Designing a minibinder for a DUF4286 family protein

The starting design is an 88-residue minibinder that meets its target, a DUF4286 family protein from Actinomycetes, through three helices and a C-terminal tail.

Target sequence: MNTAARWLLVVDVTVEESVEDDWNRWYDEVHLPEIAGCPGFVSGERYVSAAGGGRRYLSLYEIDDPAVLDGAEFRRRRGWSRFAPHVQATVRVYGRRAESGTEERAESGAGRAEARS

Starting design: QKLELSDYSPKDVQEAIELAADLLLENPGMPIEEVLRIAAKRLSGKDIEFPMAAKLTFLSPVRAELRKRGLSPREIAERYPEFSEYQV

Folding the sequences together gives this model.
Amino acid sequence: MNTAARWLLVVDVTVEESVEDDWNRWYDEVHLPEIAGCPGFVSGERYVSAAGGGRRYLSLYEIDDPAVLDGAEFRRRRGWSRFAPHVQATVRVYGRRAESGTEERAESGAGRAEARS
Amino acid sequence: QKLELSDYSPKDVQEAIELAADLLLENPGMPIEEVLRIAAKRLSGKDIEFPMAAKLTFLSPVRAELRKRGLSPREIAERYPEFSEYQV
Repeated sequence: MNTAARWLLVVDVTVEESVEDDWNRWYDEVHLPEIAGCPGFVSGERYVSAAGGGRRYLSLYEIDDPAVLDGAEFRRRRGWSRFAPHVQATVRVYGRRAESGTEERAESGAGRAEARS
Repeated sequence: QKLELSDYSPKDVQEAIELAADLLLENPGMPIEEVLRIAAKRLSGKDIEFPMAAKLTFLSPVRAELRKRGLSPREIAERYPEFSEYQV
């Protein structure tokens, strides 16, 4: 596909220390592959907050369209399983900002720079 | 026909979040799908459903509102086990 995925499903999570290691193992070995493998999911990656802040985990899933979240496979795979009492999460969906600064930057001559090289 | 949260003012969305939290606290056992139906009707004036993307983005702040009102994650999971069906 020549176009990048147009949407991000963003999951920002805290988890109780008592289950954190087990939760991370489950997430890395089972949950992330299952969610990222759902129809219409392009990729999935996990991140952890930098040192010096409270520990937070971030999952970024590139998806084709928010409607993929209505899919049956996603419904079967989503959720925190046995960890649900120990997890707090914020979920957001972002659309790619295709026109951010594009018209103004196009006038700045990006194509002329390529012609010189 | 899908409900788009971005079609509504932040104030209206916040009021719907607070309504959803009120419903859950005041009505033990109310299904989350019923809470969502009532919230969607408050926002839209119609009996239309949230698509899953809107359910996920709406229920996150509802859960946060319950936390703000004093429920722990464990209490939320025990009282409202259906929340696990709206998590990623």

The binder's third helix runs from target Leu69 and Phe74 along the strand spanning Val87 to Val93. Its fourth helix lies near target Pro85, while its fifth helix and tail follow the target loop from Arg78 to Trp80. All structures and effects on binding here are computed, not measured. Each design modifies the current lead, initially the starting design, and is compared with it.

1. Binder Ala53 only grazes target Pro66, Leu69 and Val93. Does A53D gain or lose affinity? It is predicted to lose affinity. Asp53 rests on Pro66, and binder Thr57 and Pro73 lose contacts. A charge probably suits this nonpolar patch poorly.

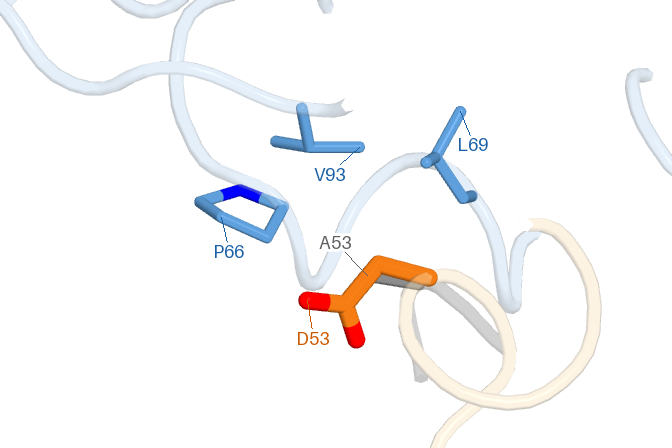
A53D beside target Pro66, Leu69 and Val93, with the old side chain gray, the new one orange and target residues blue. Dashes in these pictures mark polar contacts in a single prediction; the description keeps to bonds found in a majority of the models.

2. Binder Arg74 brushes target Pro85 and His86. Is R74Y expected to keep, gain or lose binding? It is likely to keep it. Tyr74 just reaches Pro85, suggesting that neither side chain contributes much here. The swap is not carried forward.

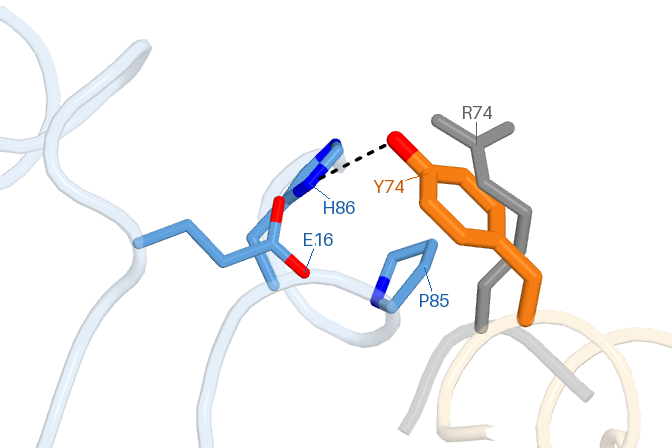
R74Y with target Glu16, Pro85 and His86.

3. Binder Glu85 hydrogen-bonds through its backbone to target Arg78, while Val88 nestles against target Leu9, Val11, Phe74 and Val91. Suppose E85T/V88I is introduced: what happens to binding? It probably weakens greatly. Those contacts survive, but residue 88 loses its backbone hydrogen bond to target Gly79. The larger isoleucine may displace the tail, though the swaps are not tested separately.

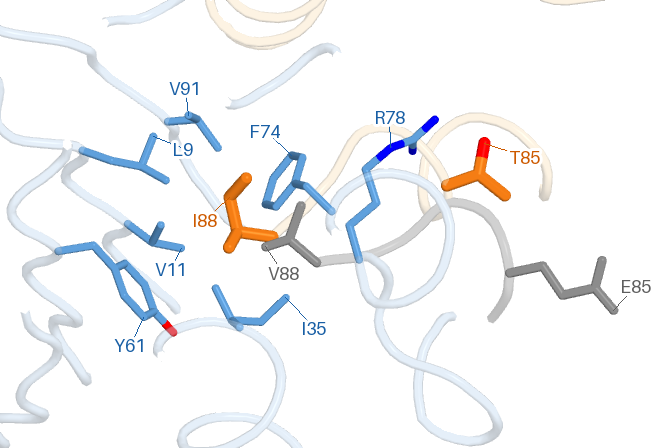
E85T/V88I with target Leu9, Val11, Ile35, Tyr61, Phe74, Arg78 and Val91.

4. Binder Arg63 hydrogen-bonds to the backbone of target Val87, and both it and Pro73 lean on target Gln88. Does R63Q/P73V raise or lower affinity? Predicted affinity rises, making this the current lead. Gln63 has no lasting contact, Val73 stays against Gln88, and binder Arg67 gains a hydrogen bond to Gln88. That bond also appears in designs 1 and 3, so the contacts leave the gain unexplained.

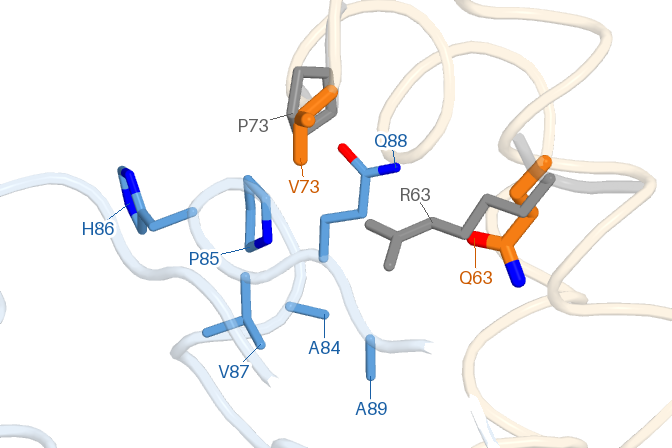
R63Q/P73V with target residues Ala84 through Ala89.

5. Binder Leu56 sits against target Phe74 and Val91. Should L56I keep, gain or lose binding? It is likely to lose binding. Ile56 touches the same residues, so the contacts give no clear cause. Branching next to the backbone may fit this hydrophobic surface, or the helix, less well.

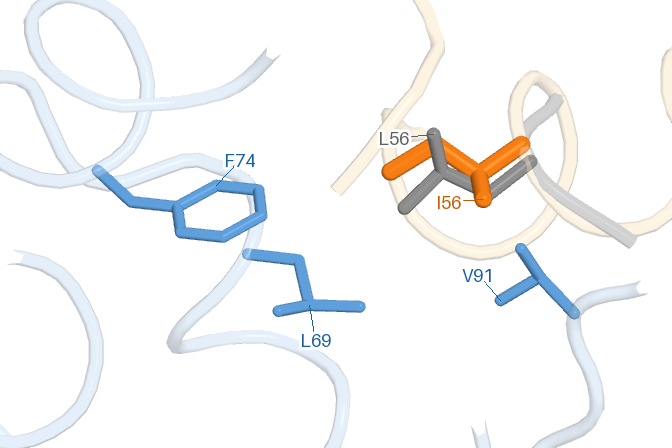
L56I with target Leu69, Phe74 and Val91.

6. Binder Arg67 lies against target Gln88 and hydrogen-bonds to it. What would R67V do to binding? It would likely improve it, and this design becomes the current lead. Val67 hardly reaches Gln88, but binder Arg74 now contacts target Pro85 and forms a backbone hydrogen bond with it. Removing the long side chain may let the fourth helix settle closer.

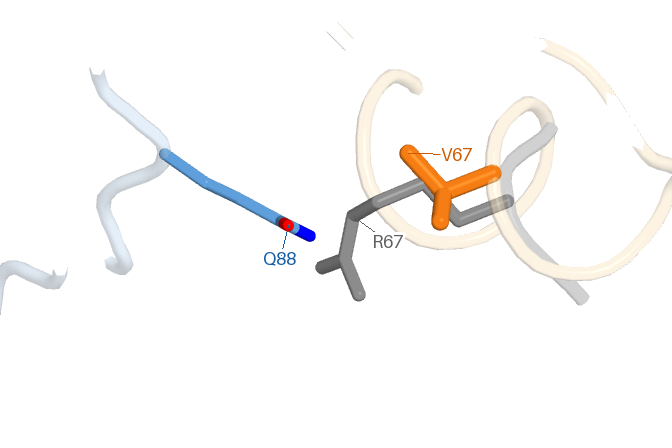
R67V with target Gln88.

7. Binder Ser84 skims target Gly79, while Gln87 pairs with the Gly79 backbone and rests on target Trp80. Does S84Y/Q87E gain or lose affinity? The predicted loss is large. Glu87 keeps both contacts, and Tyr84 only brushes target Arg78, Ser81 and Ala84. The contacts do not explain the drop, and either swap could be responsible.

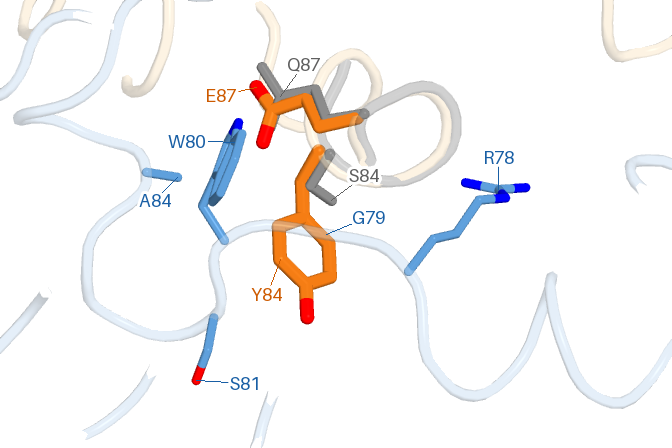
S84Y/Q87E with target Arg78, Gly79, Trp80, Ser81 and Ala84.

8. Binder Tyr86 grazes target Arg78, and Val88 sits among target Val11, Phe74 and Val91. Is Y86W/V88Y expected to keep, gain or lose binding? It is likely to lose a great deal. Trp86 lies on Arg78, and Tyr88 reaches target Tyr27, Ile35 and Tyr61 but leaves Phe74 and Val91. Binder residues 87 and 88 both lose their backbone bonds to target Gly79, so the added bulk plausibly unseats the tail.

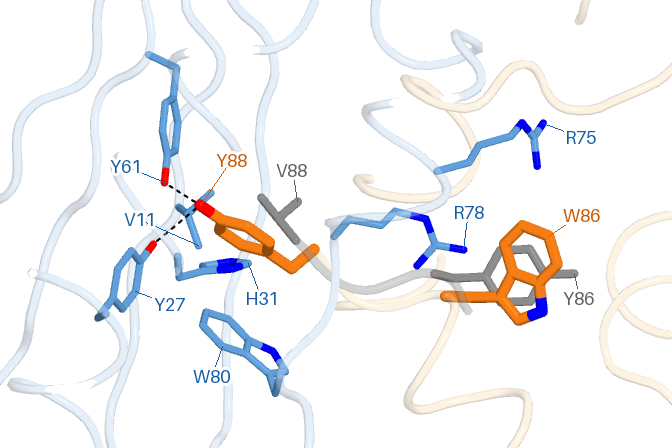
Y86W/V88Y with target Val11, Tyr27, His31, Tyr61, Arg75, Arg78 and Trp80.

9. Binder Met52 lies across target Leu69, Asp70 and Arg78. Suppose it is swapped, M52E: what happens to binding? It probably weakens. Glu52 forms a salt bridge with Arg78 but also sits near the negative Asp70, and repulsion may cancel the benefit.

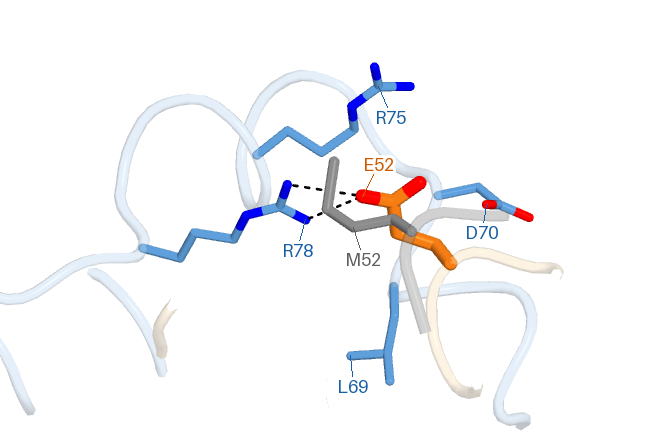
M52E with target Leu69, Asp70, Arg75 and Arg78.

10. Binder Thr57 touches target Val91 and Arg92, while Pro61 has no stable contact. Does T57V/P61E raise or lower affinity? Predicted affinity rises, and this becomes the current lead. Val57 keeps threonine's contacts with a wholly nonpolar side chain, and Glu61 forms a salt bridge with Arg92. Charge pairing, closer packing and removing a helical proline may all help, but their shares are unknown.

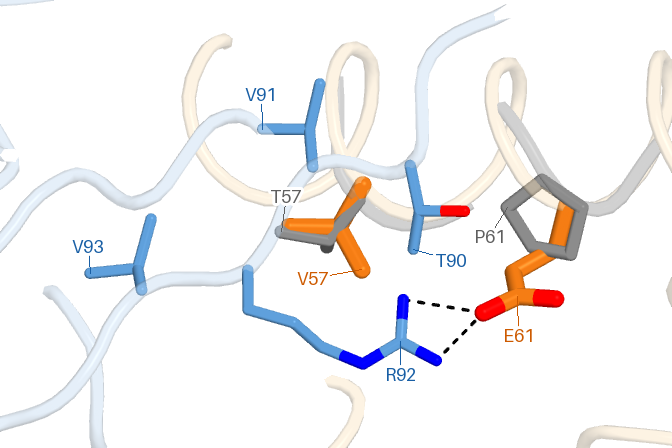
T57V/P61E with target Thr90, Val91, Arg92 and Val93.

11. Binder Ser6 brushes target Arg116, while Ser60 contacts target Thr90 and Val91 and hydrogen-bonds to the Val91 backbone. Should S6D/S60V keep, gain or lose binding? A large loss is likely. Asp6 makes no lasting contact. Val60, lacking a hydroxyl, loses the hydrogen bond, and binder Val57 and Glu61 let go of target Arg92. S60V is the likelier cause, though it is not isolated.

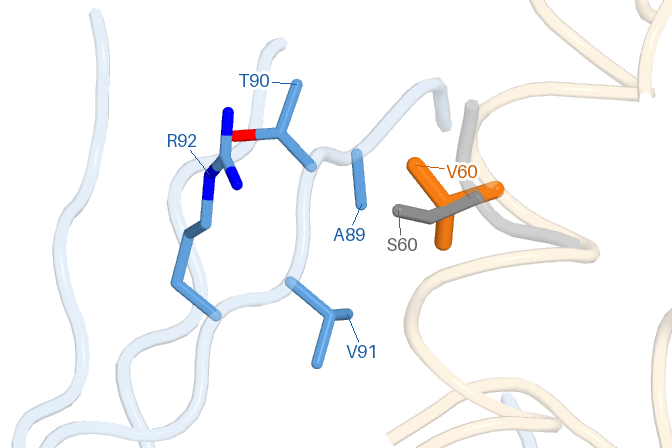
S60V with target Ala89, Thr90, Val91 and Arg92.

12. In the current lead, binder Met52 still spans target Leu69, Asp70 and Arg78. What would M52E do in this setting? Probably little at all, and the swap is not kept. Glu52 now forms salt bridges with both target Arg75 and Arg78, but remains near Asp70 and loses its backbone bond to it. The second bridge may be why it fares better than in design 9.

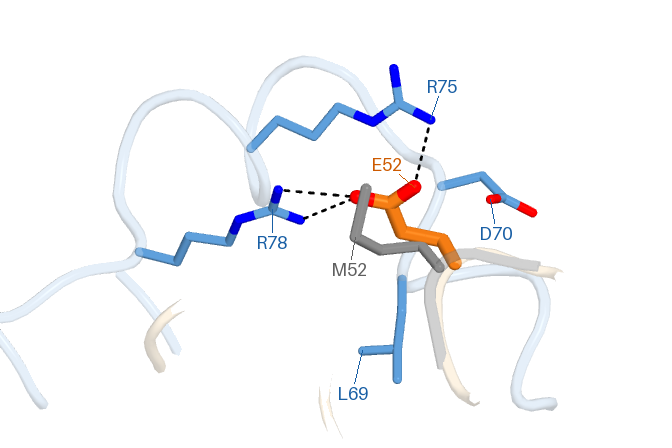
M52E with target Leu69, Asp70, Arg75 and Arg78.

13. Binder Leu56 now rests on target Leu69 and Phe74, and Gln63 on target Gln88. Does L56V/Q63K gain or lose affinity? Predicted affinity falls sharply. Lys63 adds a hydrogen bond to the backbone of target Val87, but Val56 trades both its partners for target Val91, and binder Met52 leaves target Arg78. Together with design 5, this suggests that position 56 needs leucine's shape, although Lys63 may share the blame.

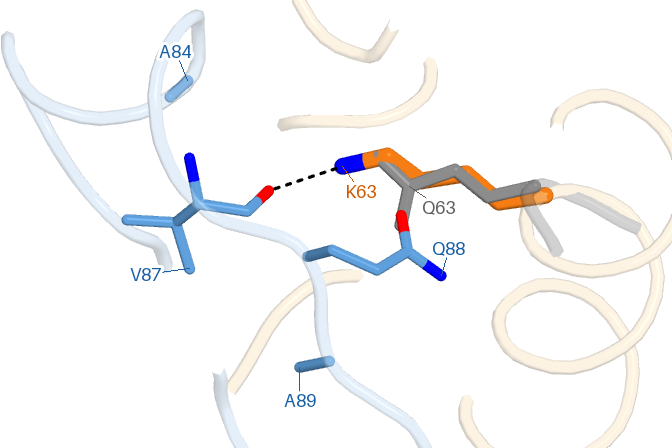
Q63K with target Ala84, Val87, Gln88 and Ala89.

14. Binder Met52 contacts target Leu69, Asp70 and Arg78, and Gln87 contacts target Gly79 and Trp80. Is M52E/Q87F expected to keep, gain or lose binding? It is likely to lose binding. Glu52 pairs with Arg78 but again neighbors Asp70. Phe87 keeps glutamine's contacts, yet binder Val88 loses its backbone bond to Gly79 and its contact with target Val91. Since M52E alone changes little in this lead, Q87F may be disturbing the tail.

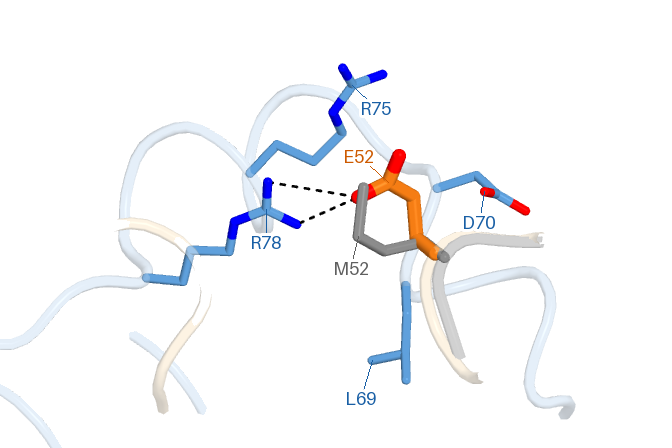
M52E with target Leu69, Asp70, Arg75 and Arg78.

15. Binder Leu3, in the N-terminal loop, has no lasting target contact. Suppose L3F is introduced: what happens to binding? Probably little changes. Phe3 also stays off the target, which likely explains the result, and the lead stands.

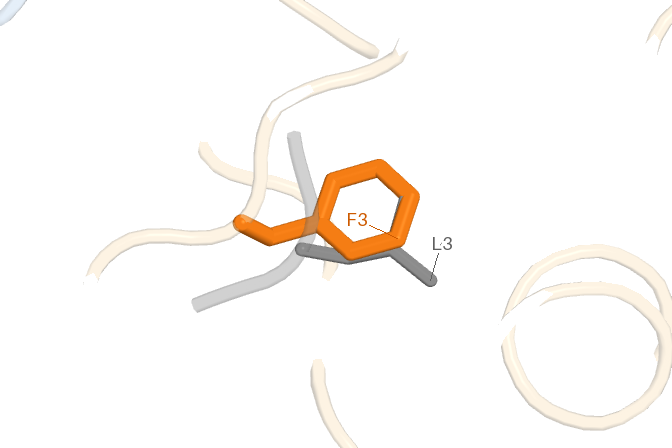
L3F, with the old binder laid onto the new pose and no target residue close enough to draw.

16. Binder Glu4 likewise makes no stable contact. Does E4T gain or lose affinity? Neither, as predicted affinity is conserved. Thr4 finds no steady partner either, so the lost charge seems unimportant. The swap is not kept.

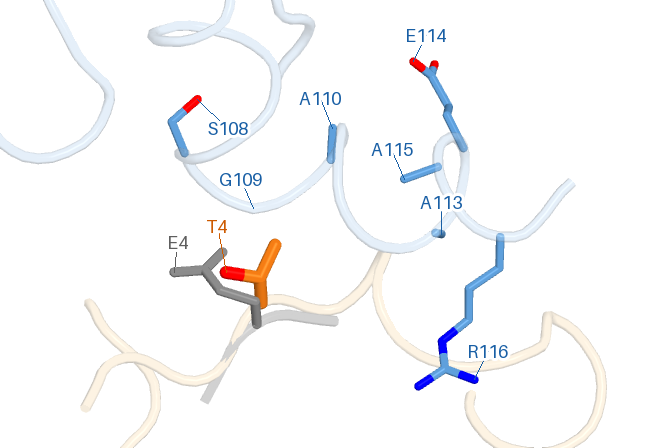
E4T with target Ser108, Gly109, Ala110, Ala113, Glu114, Ala115 and Arg116.

The best design overall is design 10, which carries T57V/P61E/R63Q/R67V/P73V and is predicted to bind far better than the start.

Final design: QKLELSDYSPKDVQEAIELAADLLLENPGMPIEEVLRIAAKRLSGKDIEFPMAAKLVFLSEVQAELVKRGLSVREIAERYPEFSEYQV

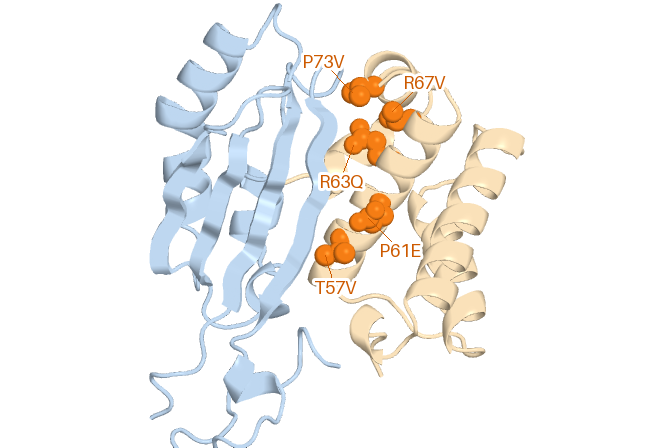
The final complex, with the target pale blue, the binder pale orange and side chains that differ from the start as orange spheres.

Along the binder's third helix, the predictions favor uncharged Met52 and Ala53 near target Leu69, and leucine at 56 against target Phe74. They favor a small hydroxyl side chain at 60 to bond with the backbone of target Val91, flanked by nonpolar Val57 and acidic Glu61 facing target Arg92. Near target Pro85 to Gln88, they favor valine over arginine at 67, along with the pair Gln63 and Val73. In the tail, they favor Gln87 and a compact Val88, which maintain backbone bonds to target Gly79 while Val88 fits among target Val11, Phe74 and Val91.

The changes to avoid are acidic residues at 52 or 53, isoleucine or valine at 56 and, on the evidence of paired swaps, losing the hydroxyl at 60 or adding bulk to the tail. The swaps tried at binder positions 3, 4 and 74 make little predicted difference.